The target is bacterial signal peptidase I.

Target sequence: MLFFYLVIYLFIGFCRYKVFKKAGREDAWAGFVPVYNAIVLSQIIKKPSWFFILFYVPFVFYYAYFVTGDKLGKGFGKGENSTVWGVIGLLTGLFVNMIAHAFGSDQFDSSAVPDETA

Starting minibinder: SSKPIRKIFIIIKLAGQIDGLIEQIVLLLILREIEKRYPSPFIRRLREIVEESIEFVEKIIEKLEKELEND

Structures and outcomes are computed rather than measured, with each effect reflecting how a structure prediction model rates the interface.

## Step 1: L27M

What happens when Leu27, in the binder's first helix, becomes methionine? The modelled interface improves greatly. Both side chains rest against target Val35 and Tyr56, but binder Ile30 now reaches Val35 too. Methionine's longer, unbranched chain may adapt better to this hydrophobic patch and let the neighbouring turn settle. L27M joins the working design.

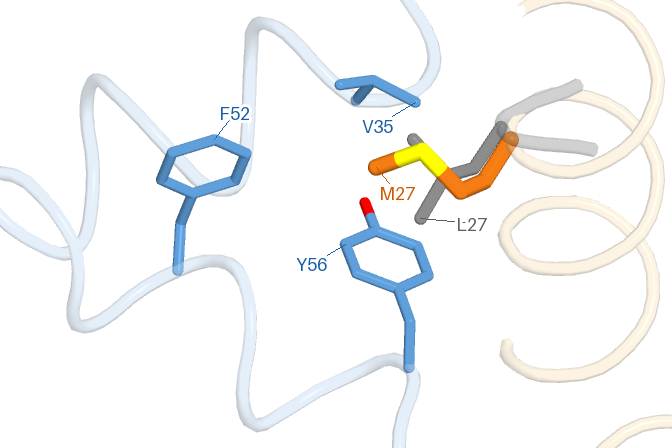
L27M beside target Val35, Phe52 and Tyr56, with the old side chain gray, the new one orange and target residues blue. The close-ups each come from a single predicted structure, whose polar contacts are dashed; the discussion ignores those that don't recur across predictions.

## Step 2: E23Q

How does glutamine compare with Glu23 in the binder's first helix? E23Q is predicted to diminish binding and is dropped. Glutamate hydrogen-bonds to target Tyr9, Asn37, Tyr56 and the Val35 backbone, while lying against Tyr9 and Pro34. Glutamine keeps only the Asn37 bond and the Pro34 contact. Exchanging an acceptor oxygen for a donor group probably mismatches this cluster of target donors.

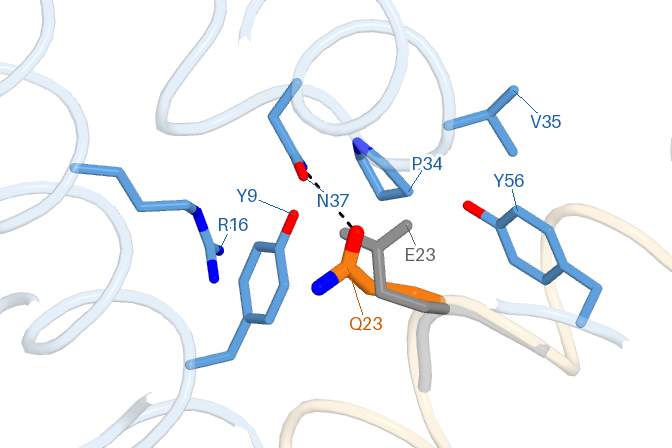
E23Q among target Tyr9, Arg16, Pro34, Val35, Asn37 and Tyr56.

## Step 3: K13S

What follows from shortening the binder's first-helix Lys13 to serine? By the model, the design is far less likely to bind, so lysine stays. It only grazes target Leu91, and serine has no consistent partner. So small a contact loss does not explain the size of the effect.

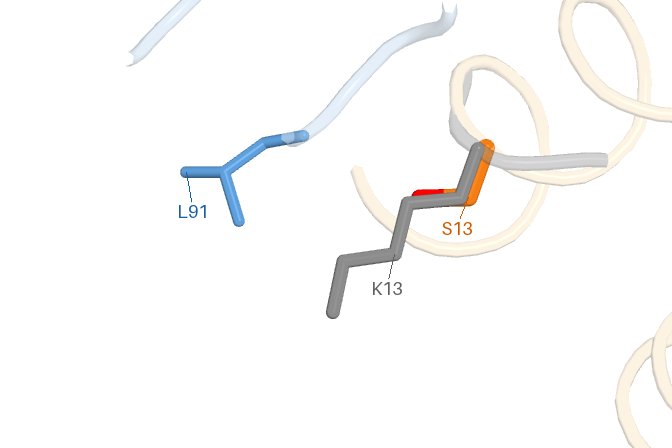
K13S near target Leu91.

## Step 4: E23R

What does reversing the charge of binder Glu23 with arginine do? The modelled interface deteriorates sharply, and E23R is discarded. The variant has no reliable placement on the target, so its contacts cannot be read. Arginine is larger and donates hydrogen bonds, which presumably suits it poorly to a site where glutamate accepts them.

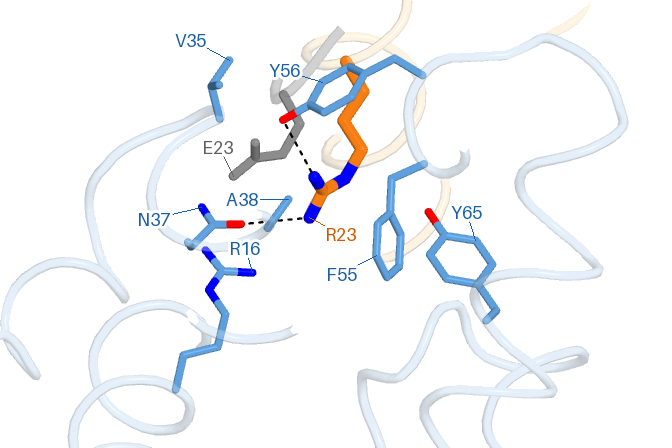
E23R with target residues including Arg16, Val35, Asn37 and Tyr56.

## Step 5: I49Y

How does tyrosine fare in place of Ile49 in the binder's second helix? The change is predicted to diminish binding and is not kept. Isoleucine touches target Val57, whereas tyrosine meets Pro58. Binder Leu46 and Val50 also gain contacts with target Ile53 and Tyr56, respectively, but these apparently fail to compensate for the original aliphatic fit.

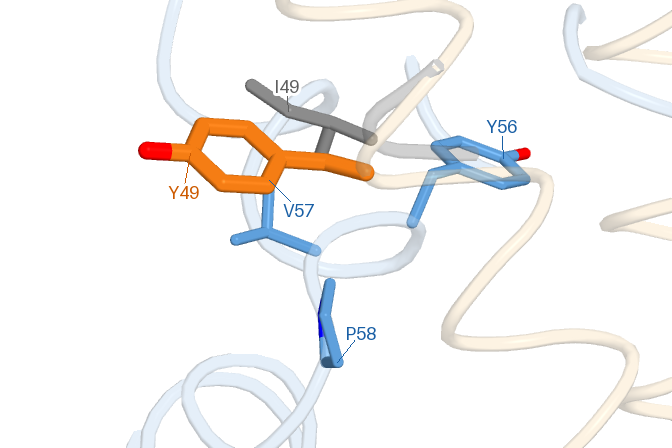
I49Y beside target Tyr56, Val57 and Pro58.

## Step 6: I22L

What if Ile22, in the binder's first helix, becomes its isomer leucine? The modelled interface deteriorates greatly, so isoleucine remains. Both sit against target Tyr5 and Tyr9, leaving no explanation in the contacts alone. The position of the side-chain branch may determine how snugly it fits these rings.

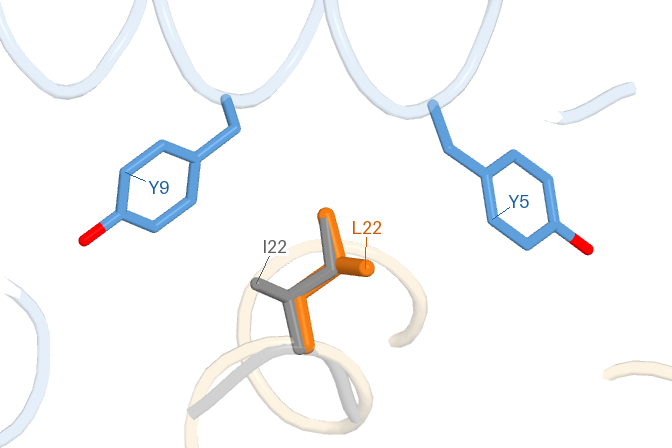
I22L beside target Tyr5 and Tyr9.

## Step 7: G16Y

What comes of replacing the binder's first-helix Gly16 with tyrosine? Binding becomes much less likely, by the model, and glycine is retained. Tyrosine presses against target Thr92 and Phe95, which glycine only brushes. However, binder Ile12, Ile22 and Glu23 lose their packing against target Thr92, Tyr5 and Tyr9, respectively. The ring seems to act as a wedge, gaining local contact at the expense of the rest of the helix.

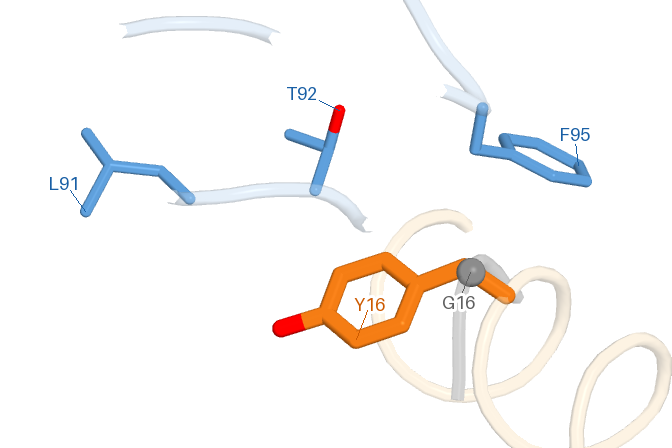
G16Y near target Leu91, Thr92 and Phe95.

## Step 8: D19N

What is the effect of neutralizing the binder's first-helix Asp19 to asparagine? Predicted binding is essentially unchanged, and the working design keeps aspartate. Both residues lie against target Tyr9 and Ile12. The salt bridge to target Arg16 becomes a hydrogen bond, and binder Glu23 gains packing against target Tyr56. A neutral polar partner thus appears sufficient for Arg16.

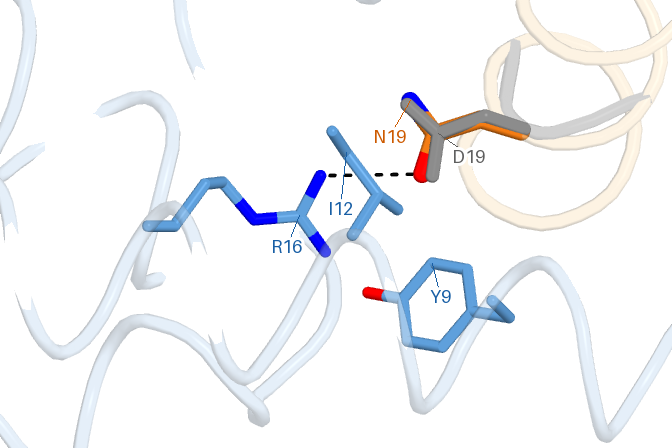
D19N with target Tyr9, Ile12 and Arg16.

## Step 9: V50Y

How does the binder respond when its second-helix Val50 becomes tyrosine? V50Y is predicted to diminish binding severely and is set aside. Valine makes only glancing contact with target Tyr56, and the variant cannot be placed with confidence. There may be too little room for a ring, though no dependable contacts confirm this.

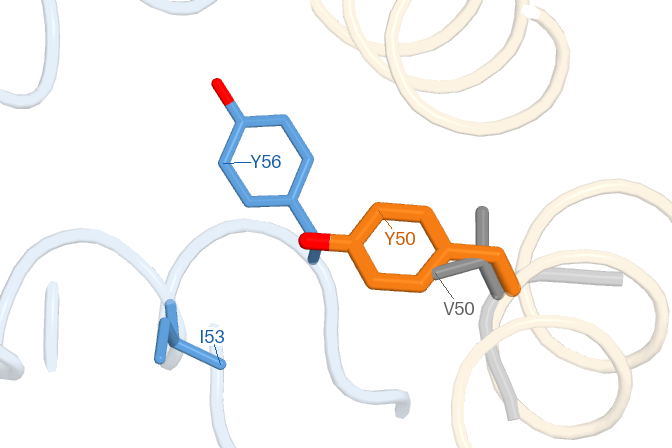
V50Y laid onto the earlier design's pose, near target Ile53 and Tyr56.

## Step 10: A15L

What happens when the binder's first-helix Ala15 grows into leucine? The modelled interface deteriorates, so alanine stays. Leucine meets the same target residues, Ile8 and Phe95, while binder Asp19 loses contact with target Tyr9. The added bulk finds no new partner and may nudge the next turn out of position.

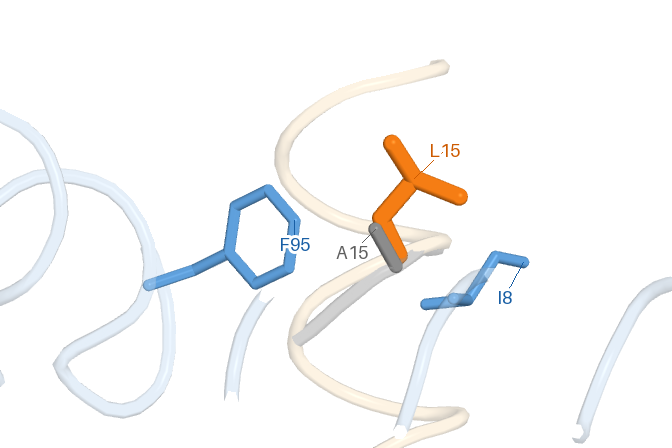
A15L beside target Ile8 and Phe95.

## Step 11: I12A

What does trimming the binder's first-helix Ile12 to alanine do? The change is predicted to boost binding. Isoleucine contacts target Thr92, whereas alanine sits against Phe95. Binder Phe9 also gains contact with target Leu91, and binder Ile18 with target Ile8, suggesting that a smaller side chain lets the helix seat more closely. I12A joins L27M in the working design.

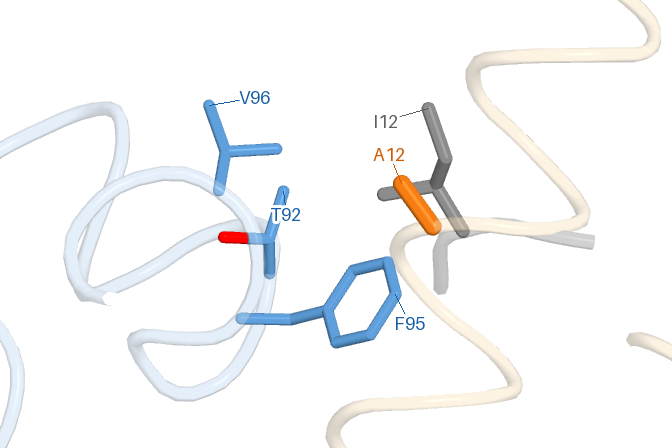
I12A near target Thr92, Phe95 and Val96.

## Step 12: E23R

With I12A in place, how does arginine fare at binder position 23? By the model, the design is again far less likely to bind, and Glu23 stays. Glutamate still bonds to target Tyr9, Asn37, Tyr56 and the Val35 backbone, while the arginine variant finds no trustworthy arrangement. The apparent mismatch in size and bonding persists.

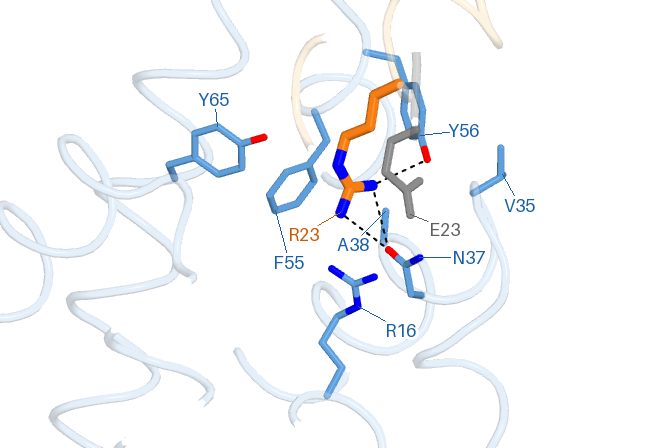
E23R with target residues including Val35, Asn37, Phe55 and Tyr56.

## Step 13: S53L

What if leucine replaces Ser53 in the binder's second helix? The modelled interface deteriorates markedly, and the change is dropped. Serine touches target Pro58, while leucine also reaches Tyr56 and Phe61. Meanwhile, binder Ala12 and Ile18 lose target Phe95 and Ile8, respectively, and binder Gln24 loses its hydrogen bond to the target's Phe55 backbone. Bulk on the second helix probably shifts the first.

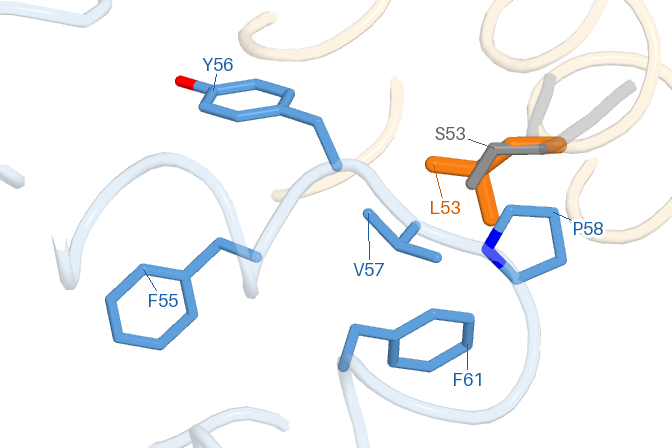
S53L among target Phe55, Tyr56, Val57, Pro58 and Phe61.

## Step 14: M27A

How does alanine compare with the binder's first-helix Met27? M27A is predicted to diminish binding, so methionine remains. Alanine still touches target Tyr56 but no longer reaches Val35. Together with the first step, this suggests that the site rewards both the length to span these residues and the flexibility to fit them.

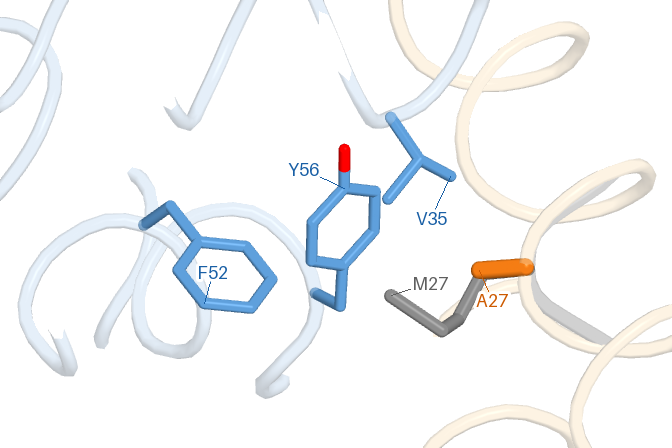
M27A beside target Val35, Phe52 and Tyr56.

## Step 15: I18M

What results from exchanging the binder's first-helix Ile18 for methionine? The model makes binding less likely, and isoleucine is kept. Methionine retains contact with target Tyr5 but gives up Ile8. Binder Ala15 picks up target Ile8 and binder Leu21 meets Tyr5, yet binder Ile30 loses target Val35. This redistribution seems to cost more than it returns.

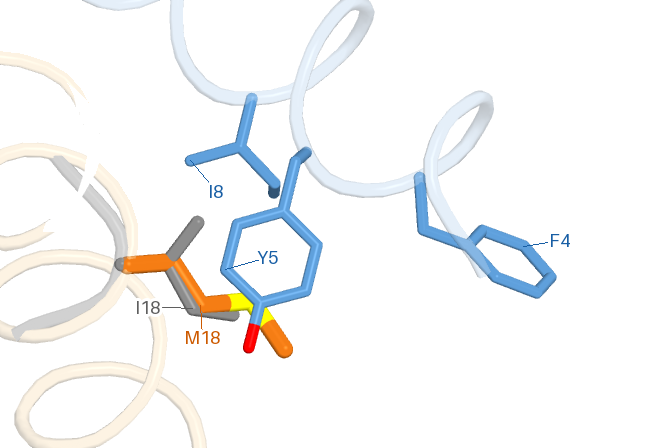
I18M near target Phe4, Tyr5 and Ile8.

## Step 16: E65D

What follows when the binder's second-helix Glu65 shortens to aspartate? The modelled interface deteriorates, so glutamate stays. It lightly brushes target Tyr5, whereas aspartate makes no lasting contact. With charge preserved, reach may matter, although such a faint contact is weak evidence.

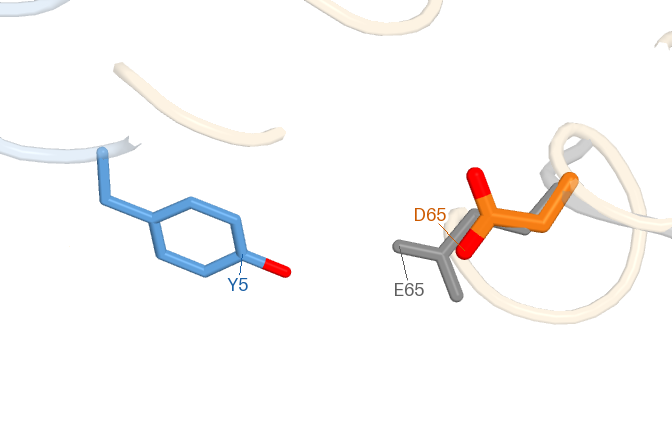
E65D near target Tyr5.

## What this target wants

The best design carries L27M and I12A. Its interface is confidently modelled, and it is predicted to be far more likely to bind than the start.

Final sequence: SSKPIRKIFIIAKLAGQIDGLIEQIVMLLILREIEKRYPSPFIRRLREIVEESIEFVEKIIEKLEKELEND

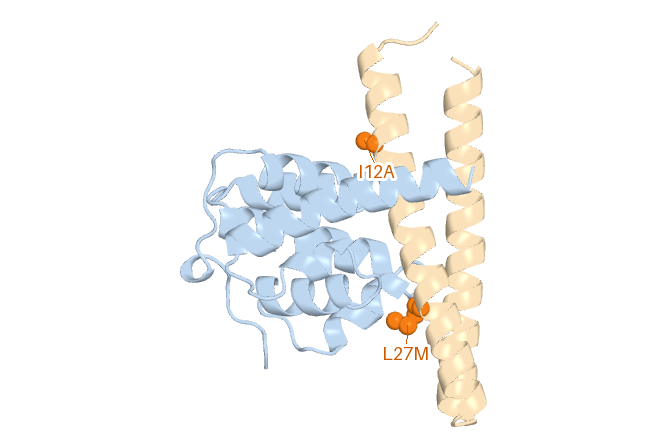
The final complex, with the target pale blue, the binder pale orange and the side chains changed by I12A and L27M as orange spheres.

The predictions favor a largely hydrophobic face around a polar anchor, binder Glu23, whose carboxylate engages target Tyr9, Asn37, Tyr56 and the Val35 backbone. At binder position 19, either aspartate or asparagine can partner target Arg16.

Along the first helix, they favor isoleucine at 18 and 22 against the target's Tyr5, Ile8 and Tyr9 patch, and methionine at 27 across target Val35 and Tyr56. Small residues do best facing target Phe95: alanine at 12 and 15, and glycine at 16. On the second helix, Ile49, Val50 and Ser53 suit the target's stretch from Tyr56 to Pro58. Binder Phe56 and Val57 meet the aromatic patch around target Phe61, though neither is varied here. Binder Lys13 and Glu65 outperform their shorter replacements for reasons that remain unclear.

The predictions argue against glutamine or arginine at 23, against bulk at 12, 15, 16, 50 and 53, and against treating similar hydrophobic residues as interchangeable. Any local gain in contact should be weighed against what the rest of the interface loses.